Researcher: The target is a Uma2 family endonuclease from a Saprospiraceae bacterium, possibly just one domain of it.

Target sequence: MTTPAASTRKYTPAEYLEAERQSGEKYAYYNGTIEPGAGASISHNRIVRNLLTSLSNLFSKEERFEAFGSDQKIYLPRYNYYLYPDAVVVAETPEVAEGVVEAIVNPLLIFEVLSPSSEKYDRGEKFVEYQSIPSFKEYVLVRQDAAELTLFFREQQDLWRSTEVSGLYSQARLRSVDAMLALADVYFKVL

Starting 64-residue minibinder: MEERKIGDYYVELFPRKDADGNDFPVLMARPEDDPDGISIRSFEADDDESVDEMIERLDRRRRR

A model of the two together, with the target as the first chain:
Amino acid sequence: MTTPAASTRKYTPAEYLEAERQSGEKYAYYNGTIEPGAGASISHNRIVRNLLTSLSNLFSKEERFEAFGSDQKIYLPRYNYYLYPDAVVVAETPEVAEGVVEAIVNPLLIFEVLSPSSEKYDRGEKFVEYQSIPSFKEYVLVRQDAAELTLFFREQQDLWRSTEVSGLYSQARLRSVDAMLALADVYFKVL
Amino acid sequence: MEERKIGDYYVELFPRKDADGNDFPVLMARPEDDPDGISIRSFEADDDESVDEMIERLDRRRRR
Repeated sequence: MTTPAASTRKYTPAEYLEAERQSGEKYAYYNGTIEPGAGASISHNRIVRNLLTSLSNLFSKEERFEAFGSDQKIYLPRYNYYLYPDAVVVAETPEVAEGVVEAIVNPLLIFEVLSPSSEKYDRGEKFVEYQSIPSFKEYVLVRQDAAELTLFFREQQDLWRSTEVSGLYSQARLRSVDAMLALADVYFKVL
Repeated sequence: MEERKIGDYYVELFPRKDADGNDFPVLMARPEDDPDGISIRSFEADDDESVDEMIERLDRRRRR
């Protein structure tokens, strides 16, 4: 299996899909540049599973919201980026990007599970990039090594409110979907 | 980019390029003293707006 040199050539979206098919790995796409994802730890995988379980339960009789896991691409038209968030919630109906790459364009709420290699990007540039999406109202960063969530809610177009929730017995308010997320559920079998 | 203190704000500038390669900087700022908790103001430049003009716009928003 051949891994392309990510920063040495410009890929079209069709070439990006082919690179994923050939390698069998997920790549982020940054306007022609592809980058392989870092491998996820066991803790990371457990947190993503727990998030999806919690979100599915929260929405089990709620038709306004739908959750997707880490294999679901989103598309950022402002940048021409295709990315795989750890979890995505959509209001109403997922809208799909035009073209050959199937990706959601209307995420409401995005979760990212922090790793040492990605934390600076997730807190800074990635947050800024996601802000280009008009539907994007809430961003949740999940720490792996402690029961701690950082939540950002879009109160106005250019104004966000940051809240930090700590402790296994705490609950975090997901303002975009008007629901409570128990940290004990997020960290089940993790901590 | 490191956060810098400018006036009453801690400010971080994100030089971004859109899909066509055009620059559009984003400024993220939080007031030094925020009585309502941690607020983050995040702006894209308006057409032809300089970084200095973005900072002035931030000051006007705080006073309102």

How does the binder sit?

Modeller: Every structure and binding change here is a computational prediction, not a measurement. The binder's fourth strand pairs with the target's Asp158 to Ser162. Its sheet lies against the target helix bearing Glu125 and Val128, and a loop reaches the target's Arg78 and Tyr79. The best design so far serves as the template for each variant.

Researcher: The binder's Ala19 rests on the target's Tyr79 and Asn80, its backbone bonded to Asn31 and Arg78. Would Ala19Met be an upgrade for binding?

Modeller: No, the prediction is more of a wash. Methionine keeps the same contacts, probably because backbone hydrogen bonds need no particular side chain. The template stays.

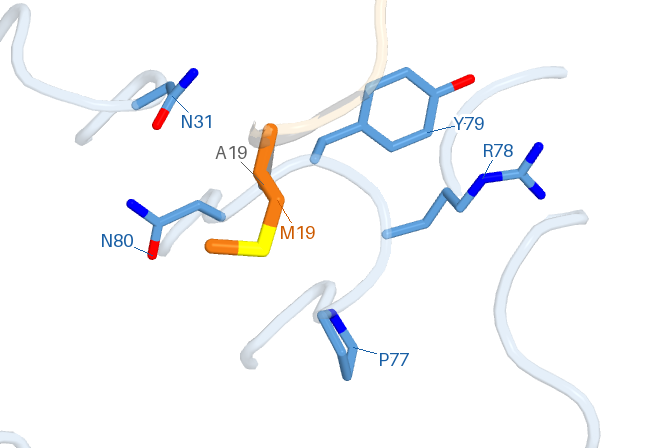
Ala19Met near Arg78, Tyr79 and Asn80, with the old side chain gray, the new one orange and target residues blue. Throughout, dashed lines are the polar contacts of just the one model drawn; the description keeps to bonds found in a majority of the models.

Researcher: Arg16 forms salt bridges with the target's Glu125 and Glu129, Asp36 grazes its Arg161, and Phe43 lies on its Asp158. Weaker or stronger with Arg16Gln/Asp36Pro/Phe43Met?

Modeller: Neither, as modelled, so none is kept. Gln16 hydrogen-bonds to the target's Tyr79 and Glu125, perhaps compensating for the lost salt bridges. Pro36 and Met43 make only glancing contact.

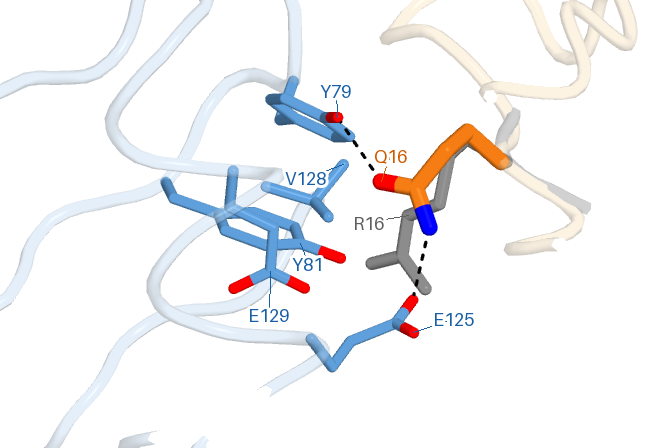
Arg16Gln with the target's Tyr79, Glu125 and Glu129.

Researcher: Ile40 touches the target's Phe152 and pairs with its Trp160, while Glu44 and Arg61 form salt bridges with its Arg78 and Asp158. Characterise Ile40Val/Glu44Asp/Arg61Ile.

Modeller: Predicted binding is essentially unchanged, and so is the template. Both salt bridges go, and the strand pairing slips by two residues: Val40 pairs with the target's Asp158, and Asp36 with its Ser162. Gains and losses may cancel.

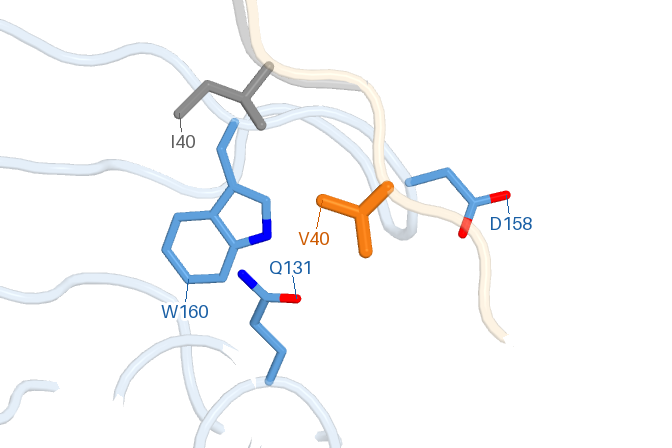
Ile40Val near the target's Asp158 and Trp160, with the old binder laid onto the new pose.

Researcher: Val26, like Arg16, touches the target's Val128, and Phe43 meets its Asp158. Does Arg16Asn/Val26Trp/Phe43His bind less well than the template?

Modeller: Yes, far less well in prediction, and it is dropped. No reliable pose emerges, so contacts cannot explain it. Tryptophan might crowd the target helix, but no replacement is isolated.

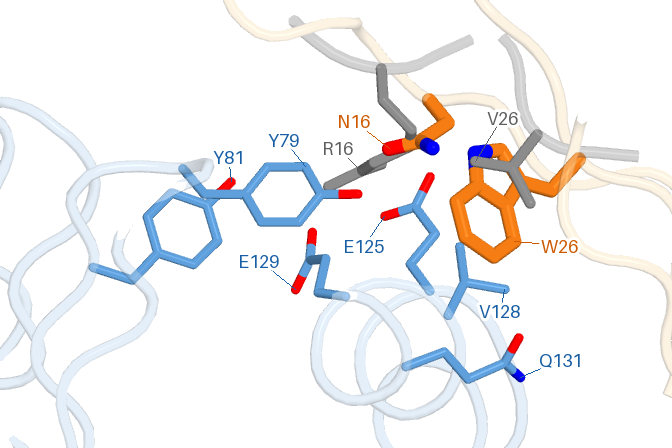
Arg16Asn and Val26Trp near the target's Tyr79, Glu125 and Val128.

Researcher: Phe14 covers the target's Gly124, Glu125 and Val128. Suppose someone swapped in Phe14Ile. An upgrade?

Modeller: No, a predicted wash, and phenylalanine stays. Isoleucine only skims the target's Glu125 and Val128, suggesting that the ring's full coverage is dispensable.

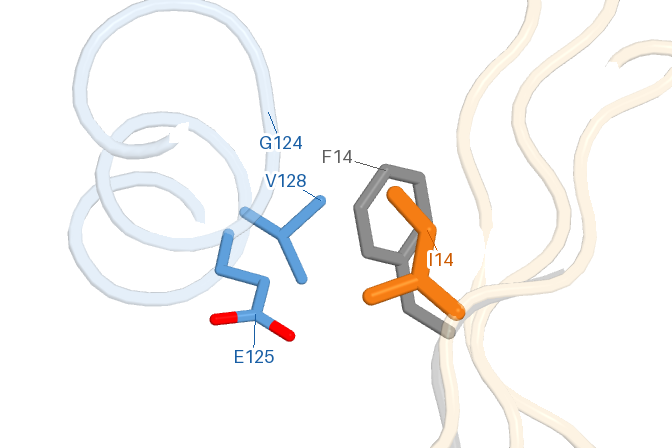
Phe14Ile beside the target's Gly124, Glu125 and Val128.

Researcher: Ser39, in the pairing strand, hydrogen-bonds to the target's Arg161. Weaker or stronger with Ser39Leu?

Modeller: Stronger in prediction, and this becomes the template. Leucine merely brushes the target's Asp158 and Leu159, but the strand takes the slipped register. Asp36 now bonds to the target's Ser162, Ile38 pairs with its Trp160, and Ile40 pairs with its Asp158 while nestling against Phe127, Gln131 and Trp160. Arg16 also reaches the target's Tyr81. The gain probably comes from this rearrangement, though a similar slip with Val40 brought no net benefit.

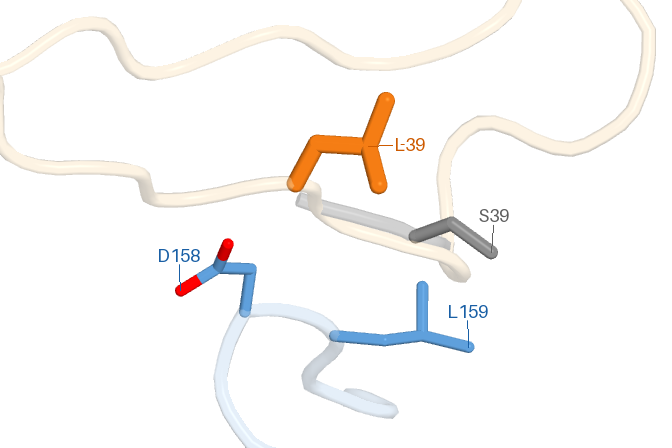
Ser39Leu near the target's Asp158 and Leu159, with the old binder laid onto the new pose.

Researcher: Arg62, in the binder's helix, has no lasting contact with the target. Characterise Arg62Tyr.

Modeller: Predicted binding is impaired, so it is set aside. Tyrosine hydrogen-bonds to the target's Asp158, but the binder moves, and Ile38 returns to the target's Ser162. Asp34 loses a salt bridge to the target's Arg161, and Arg16 its bond to Tyr81. In this setting the new bond apparently cannot repay those losses.

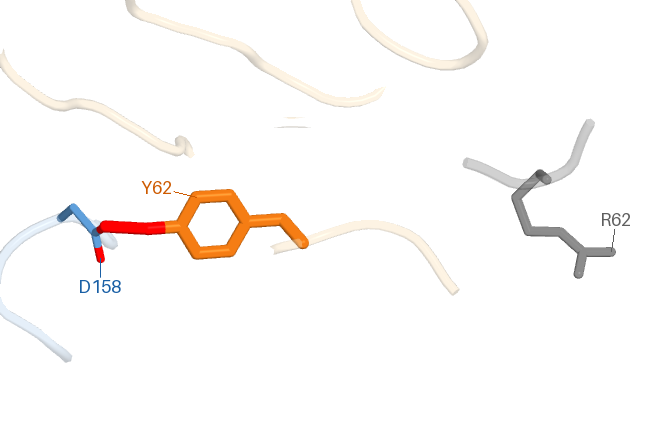
Arg62Tyr near the target's Asp158, with the old binder laid onto the new pose.

Researcher: Met28 lightly touches the target's Phe127 and Val128. Does Met28Asp bind less well than the template?

Modeller: Yes, less well as modelled, so methionine stays. Aspartate only grazes the target's Val128, and the strand reverts to its starting register. A carboxylate probably suits this nonpolar patch poorly, since nothing there replaces the water it would shed.

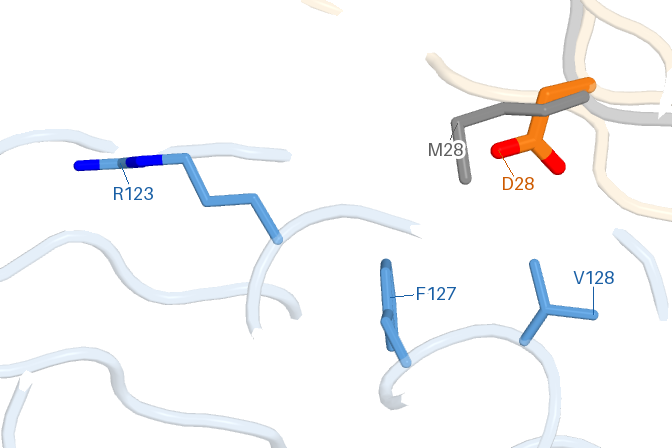
Met28Asp near the target's Arg123, Phe127 and Val128.

Researcher: Phe14 lies on the target helix, Ala19 bonds to the target's Asn31 and Arg78, and Leu39 skims its Asp158 and Leu159. Would Phe14Tyr/Ala19Leu/Leu39Lys be an upgrade?

Modeller: No, a predicted downgrade, and it is discarded. Tyr14 keeps the ring's contacts, but Leu19 loses the backbone bonds and the old register returns. Lys39 sits near the target's Arg161, where like charges could repel. The blame cannot be divided among them.

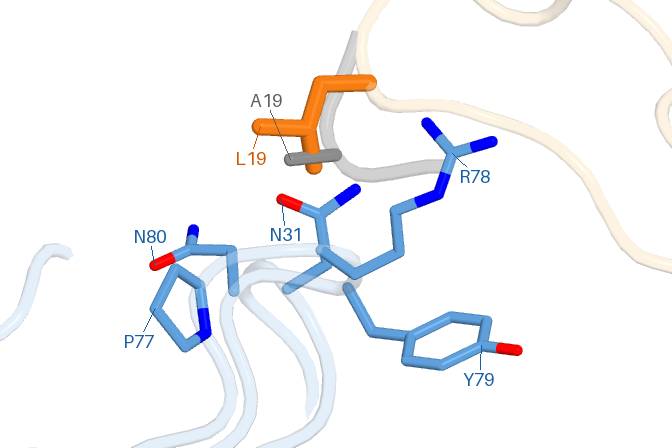
Ala19Leu near the target's Asn31, Arg78, Tyr79 and Asn80.

Researcher: Asp36 holds the target's Ser162, Ile38 its Phe152 and Trp160, and Ile40 its Phe127, Gln131, Asp158 and Trp160. Weaker or stronger with Asp36Gln/Ile38Tyr/Ile40Tyr?

Modeller: Weaker, by prediction, and the template stands. Gln36 lets go and the strand slides back, pairing Tyr38 with the target's Ser162 and Tyr40 with its Trp160. The rings may be too bulky for the isoleucines' places, though losing the aspartate could also matter.

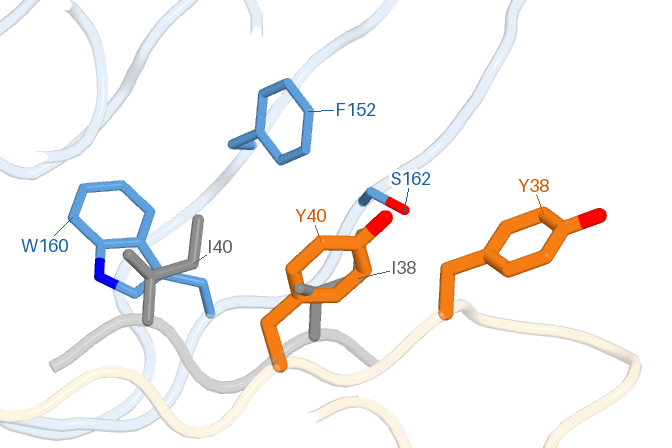
Ile40Tyr and Ile38Tyr near the target's Phe152, Trp160 and Ser162, with the old binder laid onto the new pose.

Researcher: Glu44, in a loop, forms a salt bridge with the target's Arg78. Characterise Glu44Leu.

Modeller: Predicted binding is severely impaired, so glutamate stays. Leucine makes no stable contact, and Ile40 loses a backbone bond to the target's Gln131. The earlier Asp44 variant lost the salt bridge without an overall penalty, so that loss may not explain everything. An acidic or polar residue may simply suit this loop better.

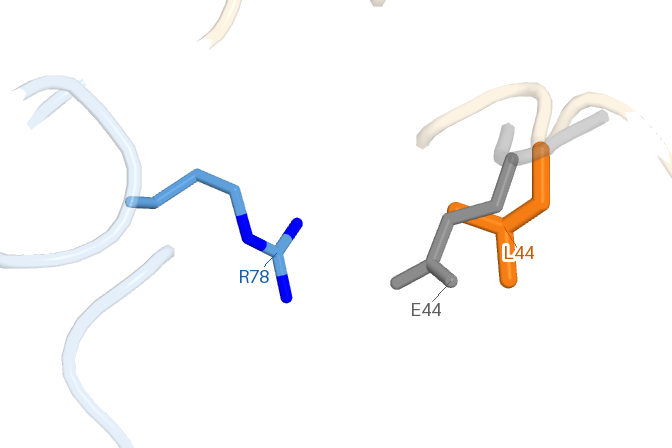
Glu44Leu near the target's Arg78.

Researcher: Asp18 brushes the target's Asn31, Arg78 and Tyr79, Phe24 rests on the latter two, and Asp36 bonds to its Ser162. Does Asp18Gln/Phe24Tyr/Asp36Tyr bind less well than the template?

Modeller: Yes, it is expected to bind less well and is not kept. Gln18 settles against the target's Arg78 and Tyr79, but Tyr24 and Tyr36 both disengage, and the old register returns. Those losses plausibly outweigh the added packing.

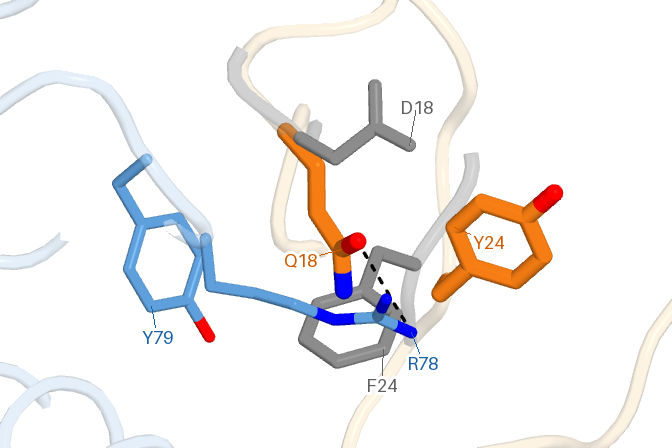
Asp18Gln and Phe24Tyr near the target's Arg78 and Tyr79.

Researcher: Arg16 engages the target's Tyr79, Tyr81, Glu125 and Glu129. Gly37 just skirts its Leu159 to Arg161, and Arg62 has no regular partner. Would Arg16Lys/Gly37Phe/Arg62Tyr be an upgrade?

Modeller: Yes, a predicted upgrade, and all three enter the template. Lys16 keeps the salt bridges and the bond to the target's Tyr81. Phe37 lies across the target's Leu159 and Arg161, and Tyr62 across its Gln156, Asp158 and Leu159, hydrogen-bonding to Asp158. Arg41 gains a salt bridge to that aspartate, while Glu44 loses its own to Arg78. Since Arg62Tyr alone was unfavorable, context seems to matter. Phe37 may steady the register so that the tyrosine can pack, but its effect is not isolated.

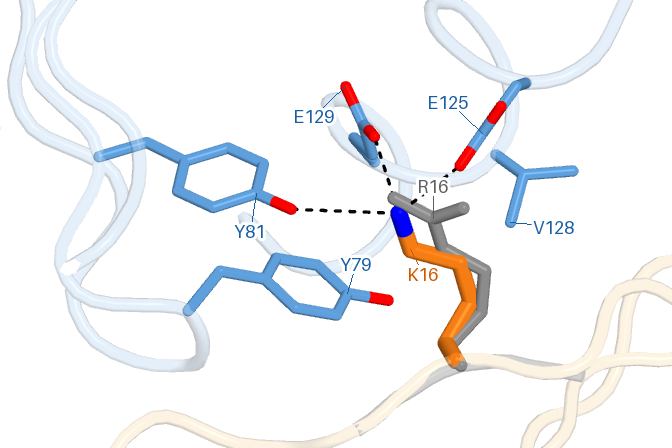
Arg16Lys with the target's Tyr79, Tyr81, Glu125 and Glu129.

Researcher: Ser42 now only just reaches the target's Arg78. Weaker or stronger with Ser42Glu?

Modeller: Neither, in prediction, so serine stays. Glutamate gains a salt bridge to the target's Arg78 and a hydrogen bond to its Gln131, while Lys16 loses its bond to Tyr81. The new polar contacts may do little more than replace bonds to water.

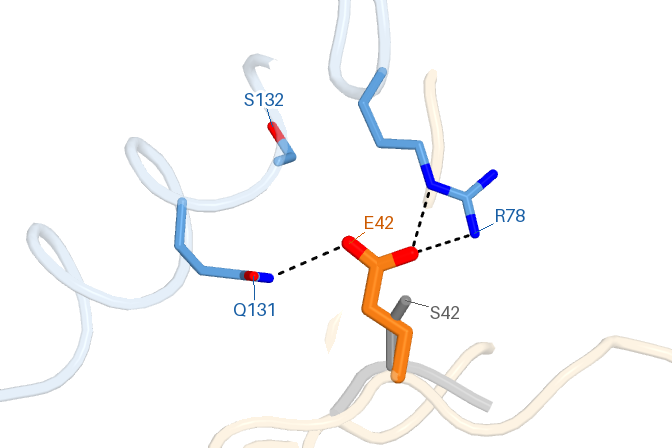
Ser42Glu near the target's Arg78, Gln131 and Ser132.

Researcher: Asp18 and Leu39 touch the target lightly, while Ile40 sits against its Phe127, Gln131 and Trp160. Characterise Asp18Gln/Leu39Asn/Ile40Gln.

Modeller: Modelled binding is greatly impaired, and the template remains. Gln18 stays peripheral and Asn39 meets the target's Leu159, but the binder shifts into the old register, with Gln40 keeping only a backbone pairing to the target's Trp160. Making two hydrophobic strand residues polar is a likely cause, though neither is isolated.

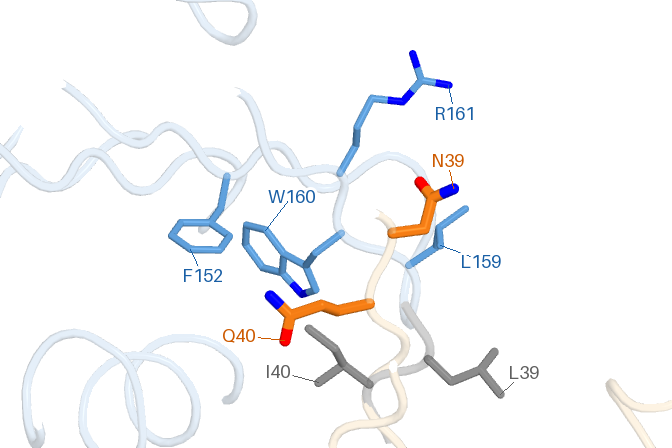
Ile40Gln and Leu39Asn near the target's Phe152, Leu159 and Trp160, with the old binder laid onto the new pose.

Researcher: Phe14 covers the target's Gly124, Glu125 and Val128, Asp18 grazes its Arg78 loop region, and Tyr62 holds its Gln156, Asp158 and Leu159. Does Phe14Lys/Asp18Tyr/Tyr62Leu bind less well than the template?

Modeller: Yes, much less well by prediction, and it is dropped. There is no trustworthy pose from which to read a cause. Charging position 14 or removing the ring and hydroxyl at 62 could each contribute.

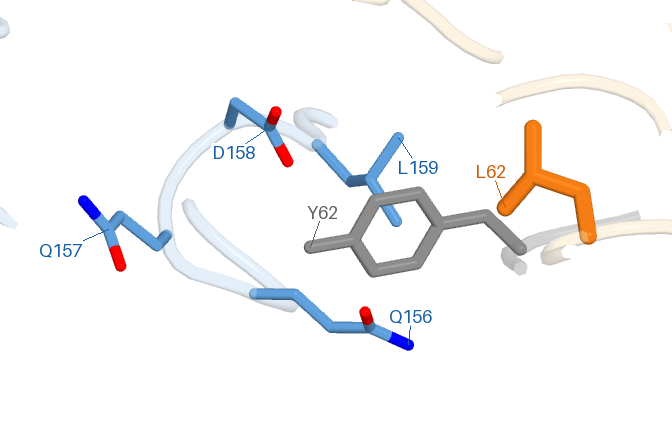
Tyr62Leu near the target's Gln156, Asp158 and Leu159.

Researcher: Arg30 skims the target's Phe152 and Ser162, while Arg41 and Tyr62 both bond to its Asp158. Would Arg30Thr/Arg41Lys/Tyr62Trp be an upgrade?

Modeller: No, a predicted downgrade, so none is adopted. Lys41 preserves the salt bridge, Thr30 loses touch, and Trp62 keeps only the target's Leu159. The missing tyrosine hydroxyl is a plausible culprit, but the other replacements may share responsibility.

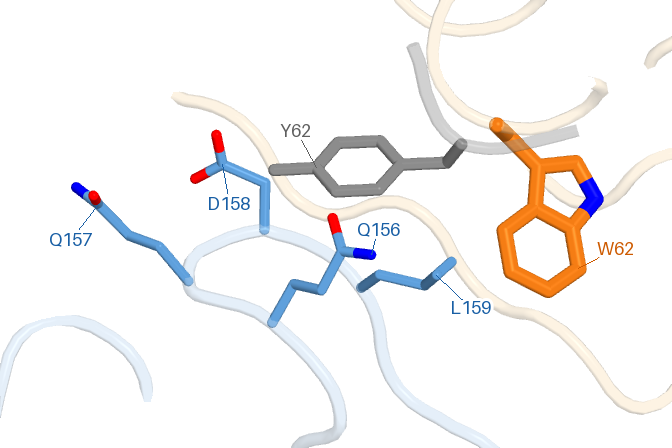
Tyr62Trp near the target's Gln156, Asp158 and Leu159.

Researcher: Which design comes out best overall?

Modeller: The one carrying Arg16Lys/Gly37Phe/Ser39Leu/Arg62Tyr. It is predicted to bind better than the start, with a confidently modelled interface.

Final sequence: MEERKIGDYYVELFPKKDADGNDFPVLMARPEDDPDFILIRSFEADDDESVDEMIERLDRRYRR

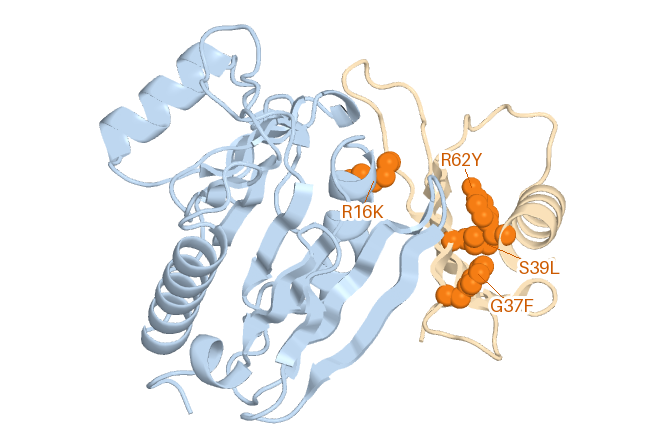
The whole final complex, with the target pale blue, the binder pale orange and side chains that differ from the start as orange spheres.

Researcher: What does this target want from a binder?

Modeller: The predictions favor a strand whose positions 36, 38 and 40 pair with the target's Ser162, Trp160 and Asp158. That means aspartate at 36, leucine at 39, and aliphatic side chains at 38 and 40 against the target's Phe152, Trp160 and Phe127. Phe37 and Tyr62 are favored in combination with Lys16, covering the target's Leu159, while Tyr62 and a basic residue at 41 engage its Asp158.

Against the target helix, they favor nonpolar residues at binder positions 14, 26 and 28, and a hydrogen-bond donor at 16 facing Glu125. The backbone at 19 should keep its bonds to the target's Asn31 and Arg78.

The clearest things to avoid are aspartate at 28, leucine at 44, and Tyr62 without its accompanying replacements. With less certainty, since they come only in combinations, the predictions also disfavor tryptophan at 26, lysine or asparagine at 39, and tyrosine or glutamine at 40.